User: I'm trying to learn what makes an antibody Fv, meaning a VH and VL pair, bind a putative pterin-4-alpha-carbinolamine dehydratase from Actinomycetota. The sequence may be just one domain of the protein.
Target sequence: MADLIDGGRLAAWTAGRAWAQREGGLEREWTFPDFAAALEFVNAVGGLAEAQGHHPDIHLHDWNRVGLRLRTHSAGGITDHDLELAERVDELQDRPDGAG
Starting design, VH and VL: VH: QVQLVESGGGVVQPGRSLRLSCAASGFTFRTYNMHWIRQSPGKGLEWVAIIMDVGGFKYYADSVKGRFTISRDNSKNTLYLQMNSLRAEDTAVYYCAKSRQLEYVNTLVADVWGQGTTVTVSS VL: DIQMTQSPSTLSTSVGDRVTITCRASQSISDDLAWYQQKPGKAPKLLIYKASSLQSGVPSRFSGSGSGTEFTLTISSLQPDDFATYYCQQYYGGFTFGQGTKLEIK

The two are predicted to dock like this:
Amino acid sequence: MADLIDGGRLAAWTAGRAWAQREGGLEREWTFPDFAAALEFVNAVGGLAEAQGHHPDIHLHDWNRVGLRLRTHSAGGITDHDLELAERVDELQDRPDGAG
Amino acid sequence: QVQLVESGGGVVQPGRSLRLSCAASGFTFRTYNMHWIRQSPGKGLEWVAIIMDVGGFKYYADSVKGRFTISRDNSKNTLYLQMNSLRAEDTAVYYCAKSRQLEYVNTLVADVWGQGTTVTVSS
Amino acid sequence: DIQMTQSPSTLSTSVGDRVTITCRASQSISDDLAWYQQKPGKAPKLLIYKASSLQSGVPSRFSGSGSGTEFTLTISSLQPDDFATYYCQQYYGGFTFGQGTKLEIK
């Protein structure tokens, strides 16, 4: 059984971050300049999820909007796996990718 | 109170480079999309670039693609615009701006702008 | 590229008048439209987003309407502080500004 995050610890973690606690999960949403940009982000998140072995709900909707919802279904809530994935998403940094 | 202060503008010859900076305060910089927008007498307001809060994702106007690079340093609360191969038509006042964010939803509309820094490209 | 066309280019009017400024998009942009006010020597200030939502701190005499391709900014009773240049901007696909409408004292 994955351990649910203590409420005080979770509140501290979300302070100063753009993730919100909603209905037993962590949620965040972005709007991108177009569909191609949104899809590129979806694929990047998918890569992080596969590498970690922990998968978010990914909602690409209204052609350029992506919502993520993170929770651990087996635990019925938010665990360290969800925080780790959220942090990896937040840490997608401006890095040279070989093309301008 | 949200403040954005641009710097690094100046007069340069065509083909040269400049780097603009934008110092941000009064908000959690790392969680906002940031823009560069420019204004010239001939073309009015023109969006230049956006960098997402997930900073590996950045997008450019066609007129600057390949010449300009937007970047951010979240540890310094600073936005940058590297401008290479400058042309006369790049002459403008350059504004940085933060996107509007509603709770956990990060949007594209710019709600607070800096006061601008002037770039003049002339021979 | 989505083009934004404002009309009129210049509007001469008096304090107390009702003012309407129009913005047209070259294709549907849903309601992803913003209105900005700019005074000489200053940066633009956001007035309206999502076509009709009033930004915090903006007086209620400002209102926006429209969707799709046609949008309006309305000032219900013009005040001296409202003489400025007004811009629309779409953010549906890319980012494009209108050419501006200068509001002058008659």
How does this design sit on the target?

Model: Numbering runs sequentially along each chain. In the predicted complex, VH does most of the work. Its CDR-H2 lies against target Phe32, Phe41 and Leu92: Met52 packs on Phe32, Val54 on Phe41 and Leu92, and Phe57 on Glu40, Phe41 and Ala44. Asp53 forms a salt bridge with target Arg28. In CDR-H3, Tyr104 packs across target Ala20, Arg22, Glu27 and Arg28, and Asn106 hydrogen-bonds backbone to backbone with Glu29 and Thr31. VL contributes less: Tyr92 packs on target Trp63, Phe95 packs on Pro33, and Asp32 pairs with Arg65. Structures and outcomes alike come from computation; nobody has checked any of these effects at the bench.

User: Start with VH Gly56Ala, in CDR-H2. Is that something I'd regret ordering, binding-wise?

Model: No, predicted binding improves, and this variant becomes the working design. Gly56 made a backbone-to-backbone hydrogen bond with target Gln93. Ala56 makes one with Leu92 instead, and its side chain packs on Leu92 and Arg95. A likely reason is that the small methyl group adds contact where glycine has no side chain to offer.

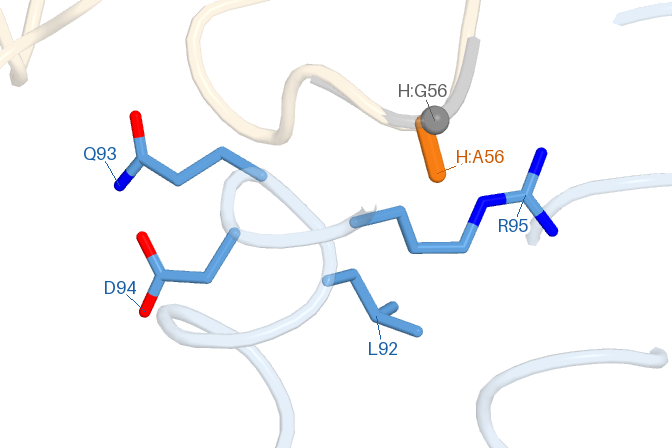
VH Gly56Ala beside target Leu92, Gln93, Asp94 and Arg95, with the old side chain in gray, the new one in orange and the target in blue. Throughout, dashed lines are the polar contacts of just the one model drawn; the discussion ignores those that don't recur across predictions.

User: Next, a double variant in VH: Gly55Asp in CDR-H2 with Val105Asp in CDR-H3. Real talk, is it bad news for binding?

Model: Yes, predicted binding suffers badly, so the working design stays as it was. Gly55 has only slight contact with target Leu92 and Gln93, while Val105 packs on target Glu29. With both mutations, the model no longer settles on a reliable binding arrangement. Asp105 would put a negative charge near the negative Glu29, which may contribute, but the two changes came together and can't be separated.

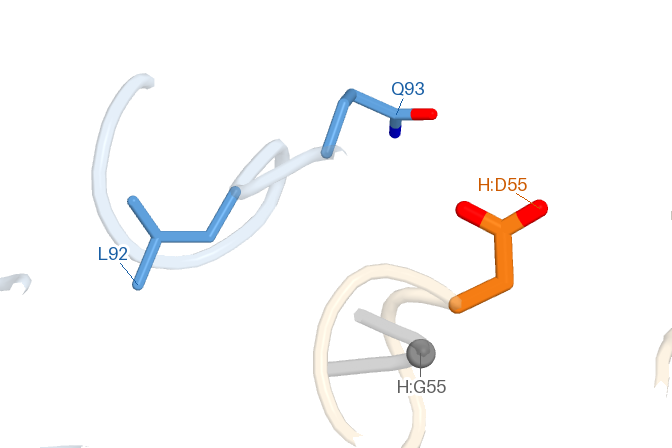
VH Gly55Asp, one of the two mutations, near target Leu92 and Gln93.

User: Relative to the working design, would VH Tyr104Asp, in CDR-H3, be expected to raise or lower binding to the target?

Model: Lower it, most likely, so it isn't carried forward. Tyr104 packs on target Ala20, Arg22, Glu27 and Arg28, hydrogen-bonds to Arg22, and pairs backbone to backbone with Glu29. Asp104 keeps no lasting contact with the target, and neighbouring Asn106 loses its backbone bonds to Glu29 and Thr31. Negative charge might seem welcome beside two arginines, but the short side chain probably can't replace the broad aromatic surface.

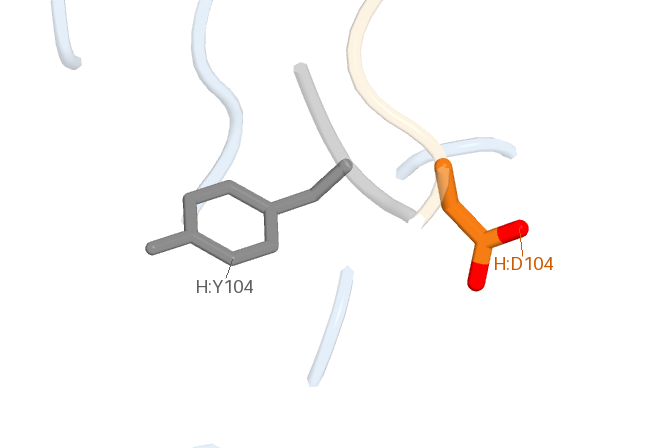
VH Tyr104Asp, with the old binder laid onto the new pose; no target residue lies close enough to be drawn.

User: I'm working through a panel of designs and would appreciate your view: do VH Met52Ile and Ala56Tyr, both in CDR-H2, make the binder stick better to the target?

Model: No, the pair makes predicted binding far worse, and the working design stands. Met52 packs on target Phe32, and Ala56 sits against Leu92 and Arg95. The variant yields no trustworthy pose, so there are no new contacts to read. Tyr56 is much bulkier than alanine and may not fit, but Met52Ile could also be involved.

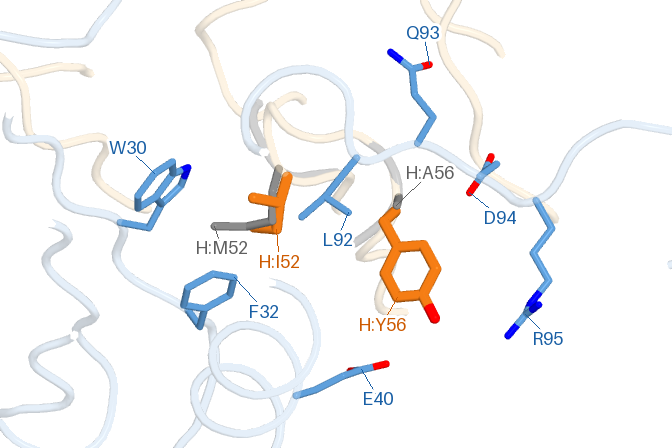
VH Met52Ile and Ala56Tyr, with target Trp30, Phe32, Glu40, Leu92, Gln93, Asp94 and Arg95.

User: What about VH Phe57Pro in CDR-H2 together with Tyr104Val in CDR-H3? Would I regret ordering that one?

Model: Probably; predicted binding falls sharply, and the working design is kept. Phe57 packs on target Glu40, Phe41, Ala44 and Leu92, while Tyr104 covers the patch around Arg22 and Arg28. Both mutations remove an aromatic ring, which plausibly costs contact at two places. The placement of the variant is too uncertain to say which loss matters more.

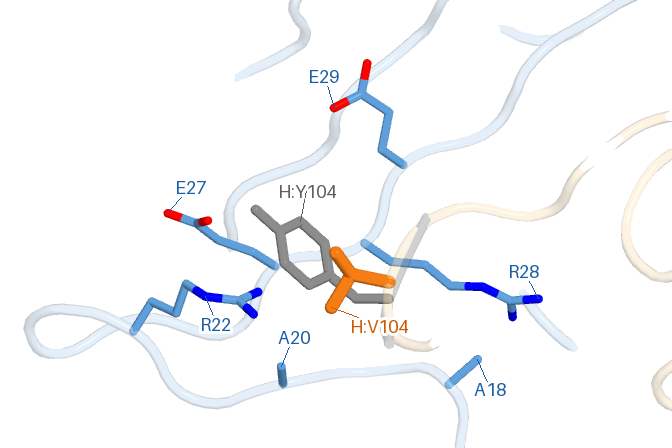
VH Tyr104Val, one of the two mutations, with target Ala18, Ala20, Arg22, Glu27, Arg28 and Glu29.

User: Now VH Tyr104Gly by itself. Is that bad news for binding?

Model: Yes, binding is predicted to get worse, so Tyr104 stays. Gly104 holds no steady contact with the target, so the packing on Ala20, Arg22, Glu27 and Arg28 goes, along with the hydrogen bond to Arg22. Asn106 also loses its backbone bond to Glu29, and Asp53 loses its backbone bond to Gln93. Since glycine has no side chain, the simplest inference is that this patch needs one large enough to cover it.

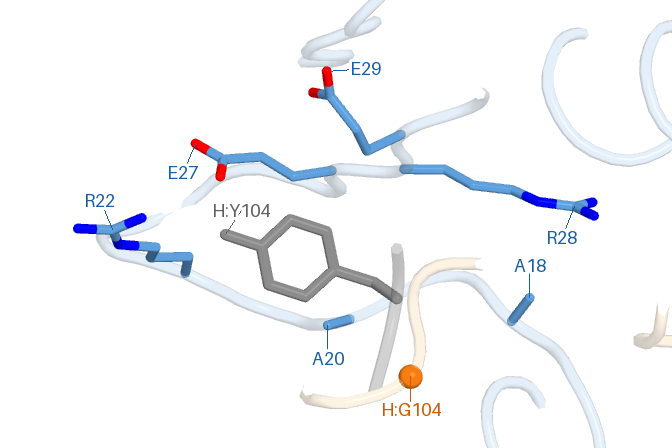
VH Tyr104Gly, with target Ala18, Ala20, Arg22, Glu27, Arg28 and Glu29.

User: Then VH Arg30Tyr in CDR-H1 plus Tyr59Met in CDR-H2. Should we expect binding to rise or fall against the working design?

Model: Fall, and by a large margin in the predictions; the working design is unchanged. Arg30 hydrogen-bonds to the backbone of target Gly16, although it also sits near the like-charged Arg17. Tyr59 packs on Phe32, Pro33 and Ala37 and hydrogen-bonds to Glu40. Methionine can pack but has no hydroxyl for a bond like that, which may be part of the cost. No dependable pose emerges, and the two effects remain tangled.

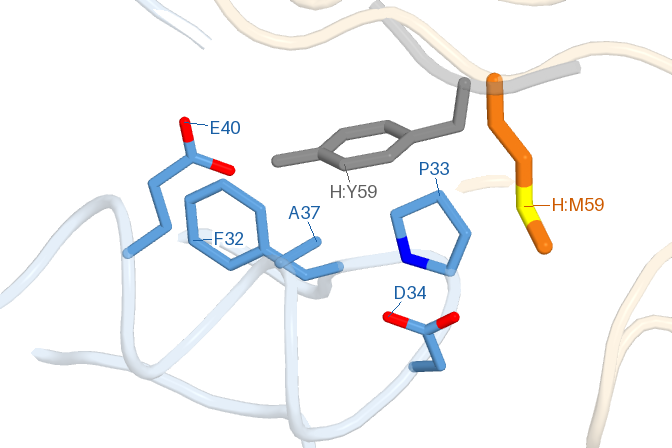
VH Tyr59Met, one of the two mutations, with target Phe32, Pro33, Asp34, Ala37 and Glu40.

User: Does the variant with VH Asp53Tyr in CDR-H2 and Tyr104Thr in CDR-H3 stick better to the target?

Model: No, it is predicted to bind far worse, and it is set aside. Asp53 forms the salt bridge with target Arg28 and a hydrogen bond to Trp30. Tyrosine carries no negative charge to keep that salt bridge, and Thr104 is much smaller than the tyrosine it replaces. Either loss could hurt; the model finds no convincing pose that would let us apportion the damage.

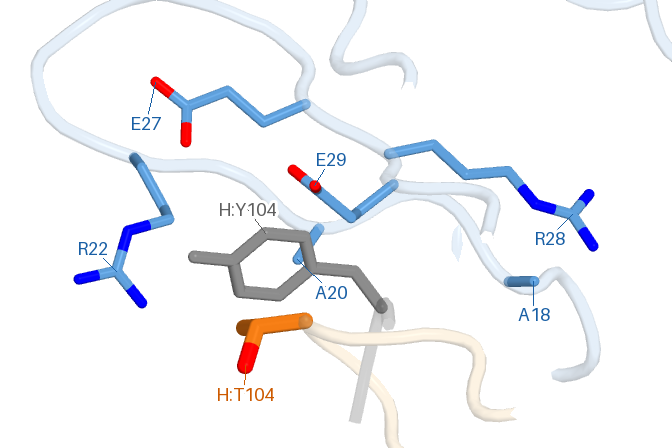
VH Tyr104Thr, one of the two mutations, with target Ala18, Ala20, Arg22, Glu27, Arg28 and Glu29.

User: Over to the light chain: VL Tyr92His, in CDR-L3. Would I regret ordering it?

Model: No, predicted binding improves, and this variant becomes the working design. Tyr92 packs on target Trp63, and so does His92. Both side chains are aromatic, which fits the contact being kept, but the contacts don't show why histidine does better.

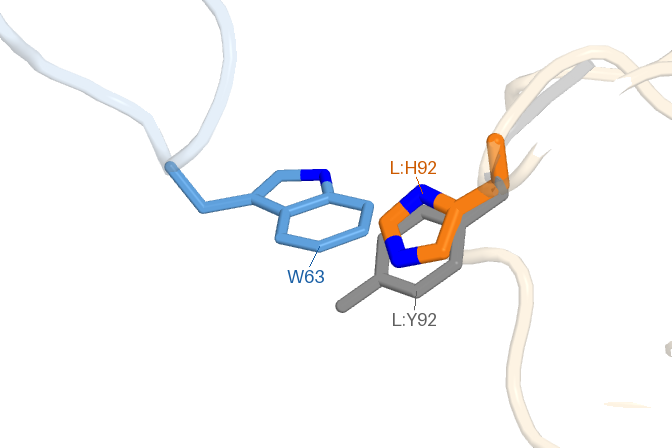
VL Tyr92His against target Trp63.

User: Back in VH, what about Val54Lys in CDR-H2 with Leu108Ala in CDR-H3? Good news or bad?

Model: Bad: predicted binding drops steeply, and the working design holds. Val54 packs on target Phe41, Val89, Asp90 and Leu92, and Leu108 packs on Thr31 and Phe32. Lysine brings a charge into a largely greasy spot, while alanine offers less surface than leucine. Either could plausibly contribute, but the model gives no reliable pose, and this variant alone can't tell them apart.

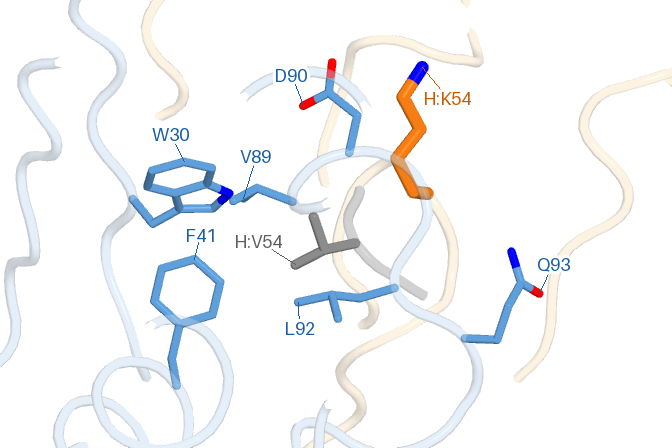
VH Val54Lys, one of the two mutations, with target Trp30, Phe41, Val89, Asp90, Leu92 and Gln93.

User: And VH Val54Pro with Phe57Leu, both in CDR-H2: would you expect a gain or a loss in binding?

Model: A loss, and a large one, according to the predictions, so neither mutation is carried forward. The two residues share target Phe41 and Leu92, with Phe57 also reaching Glu40 and Ala44. Leucine is still hydrophobic but lacks the aromatic ring, and proline is more rigid than valine. Those are possible reasons only, because the binding arrangement is unresolved and the mutations came as a pair.

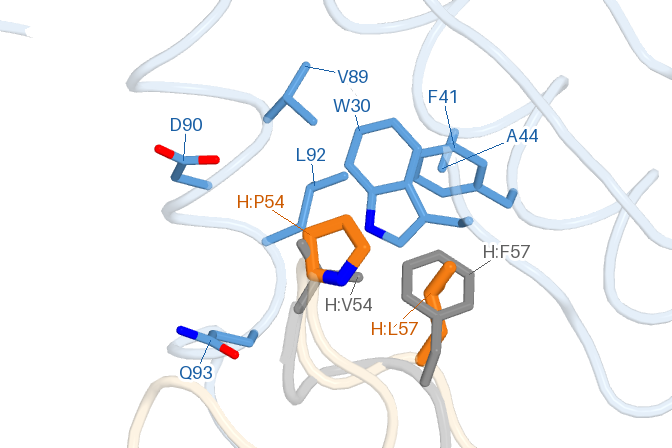
VH Val54Pro and Phe57Leu, with target Trp30, Phe41, Ala44, Val89, Asp90, Leu92 and Gln93.

User: Let's isolate one, then. Does VH Val54Lys alone help the binder hold the target?

Model: No, on its own it is predicted to make binding far worse, and Val54 stays. So this mutation is enough to cause a large predicted loss without any change at Leu108. Target Asp90 is nearby and negative, yet the positive lysine isn't rescued by it. The likely problem is placing a charged side chain where valine packs on Phe41, Val89 and Leu92.

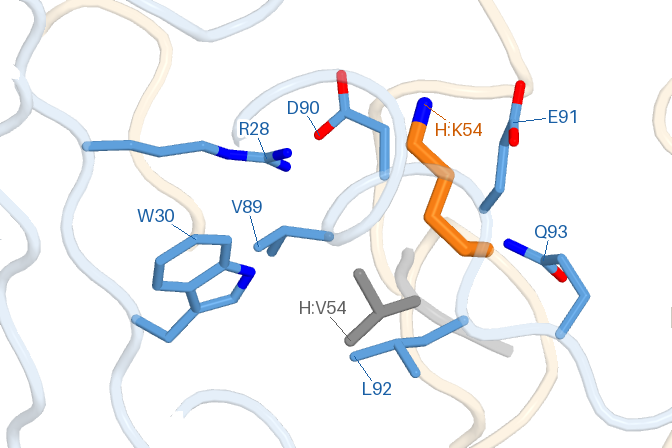
VH Val54Lys alone, laid onto the earlier design's pose, with target Arg28, Trp30, Val89, Asp90, Glu91, Leu92 and Gln93.

User: In VL CDR-L3, how about Gly93Asn together with Gly94Tyr? Is that an order I'd regret?

Model: Not according to the predictions: binding improves by a large margin, and this variant becomes the working design. Gly93 has only a glancing contact with target Pro33, whereas Asn93 packs on Trp63. Tyr94 keeps glycine's backbone-to-backbone hydrogen bond with Pro33 and adds packing on Pro33 and Asp34. Two side chains now probably cover target surface that the glycines left open, though their shares of the gain are unknown.

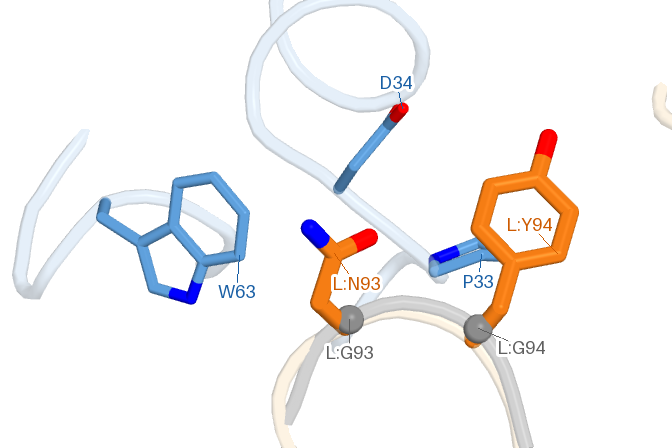
VL Gly93Asn and Gly94Tyr, with target Pro33, Asp34 and Trp63.

User: Now VH Val105Ile, in CDR-H3. Is it bad news?

Model: It's neutral news: predicted binding stays about the same, so the working design is kept. Val105 packs on target Glu29, and Ile105 does too. The residues are similar in size and both hydrophobic, which fits the lack of change.

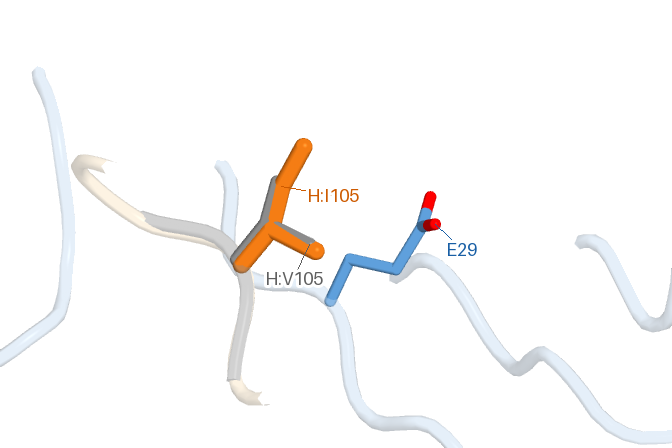
VH Val105Ile beside target Glu29.

User: Would VH Asp53Arg in CDR-H2 with Tyr104Asn in CDR-H3 be expected to strengthen or weaken binding?

Model: Weaken it, and severely, in the predictions; the working design doesn't change. Asp53 pairs with target Arg28, so arginine there would set positive against positive. Asn104 is also much smaller than tyrosine and has no aromatic ring. Both are reasonable suspects, but no firm pose is available and the variant doesn't separate them.

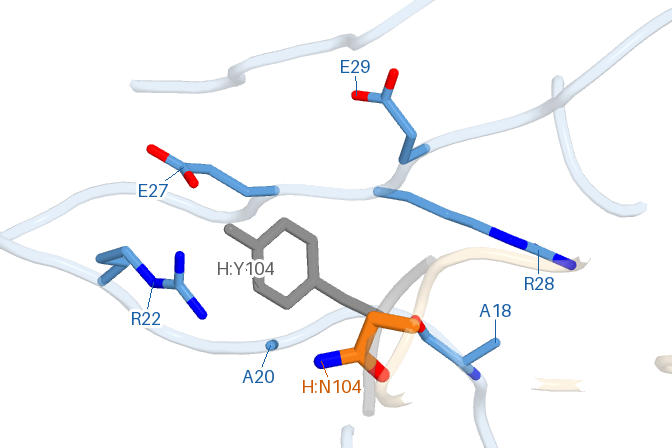
VH Tyr104Asn, one of the two mutations, with target Ala18, Ala20, Arg22, Glu27, Arg28 and Glu29.

User: What does VH Thr31Pro in CDR-H1 with Tyr59Gln in CDR-H2 do? Any better at holding the target?

Model: No, predicted binding is far worse, and the working design remains. Thr31 packs on target Ala18. Tyr59 packs on Phe32, Pro33 and Ala37 and hydrogen-bonds to Glu40. Glutamine is polar but lacks the aromatic ring, so lost packing is a fair suspicion. Thr31Pro may matter as well, and the model can't place this variant with confidence.

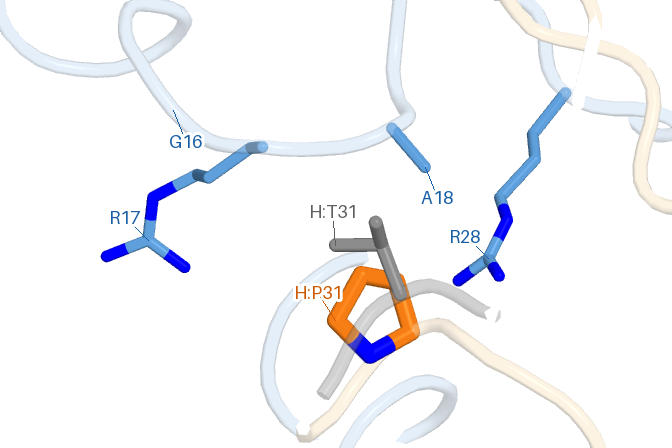
VH Thr31Pro, one of the two mutations, with target Gly16, Arg17, Ala18 and Arg28.

User: And VH Leu108Met, in CDR-H3: would I regret it?

Model: Probably; binding is predicted to get worse, so Leu108 is retained. Met108 still packs on target Thr31 and Phe32 and even adds Pro33. Elsewhere, though, Asp53 and Gly55 lose backbone hydrogen bonds to Gln93, and Tyr59 loses its packing on Phe32. Those losses may outweigh the local gain, but why this mutation would cause them isn't clear.

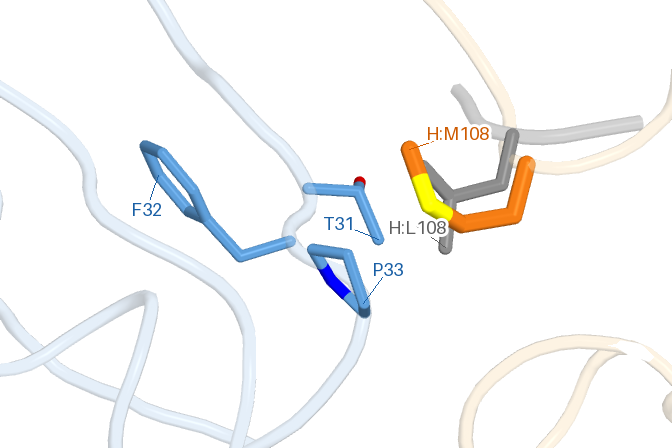
VH Leu108Met, with target Thr31, Phe32 and Pro33.

User: So where does that leave the best design?

Model: The best design overall carries VH Gly56Ala and VL Tyr92His, Gly93Asn and Gly94Tyr. It is predicted to bind far better than the starting design.
Final design, VH and VL: VH: QVQLVESGGGVVQPGRSLRLSCAASGFTFRTYNMHWIRQSPGKGLEWVAIIMDVGAFKYYADSVKGRFTISRDNSKNTLYLQMNSLRAEDTAVYYCAKSRQLEYVNTLVADVWGQGTTVTVSS VL: DIQMTQSPSTLSTSVGDRVTITCRASQSISDDLAWYQQKPGKAPKLLIYKASSLQSGVPSRFSGSGSGTEFTLTISSLQPDDFATYYCQQYHNYFTFGQGTKLEIK

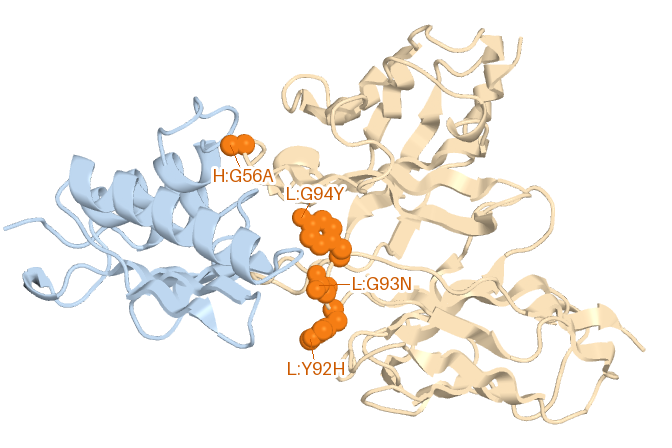
The whole final complex, with the target in pale blue, the binder in pale orange and the side chains that differ from the start as orange spheres.

User: And what does this target want from a binder?

Model: The predictions favor a VH that keeps its main contacts and a VL that fills open space. At VH 104, keep the large aromatic tyrosine over target Arg22 and Arg28: aspartate and glycine are each predicted to weaken binding alone, and valine, threonine and asparagine appear only in failed pairs. At VH 54, keep a compact hydrophobic residue against Phe41 and Leu92, and avoid lysine. VH 108 favors leucine over methionine, while VH 105 accepts valine or isoleucine beside Glu29.

Other lessons are less certain because the mutations came in pairs. It looks prudent to keep a negative charge at VH 53 for Arg28, an aromatic ring at VH 57 for Phe41, and tyrosine at VH 59 for Phe32, Pro33 and Glu40. At VH 56, a small alanine is favored over glycine, while tyrosine appears only in a failed pair.

In VL, histidine at 92 is favored over tyrosine near Trp63. Asparagine at 93 and tyrosine at 94 are favored together, adding contact with Trp63, Pro33 and Asp34. Broadly, the predictions reward added side-chain contact where glycines left space, and penalize charge against the greasy patch at Phe41 and Leu92 or the loss of VH's Tyr104.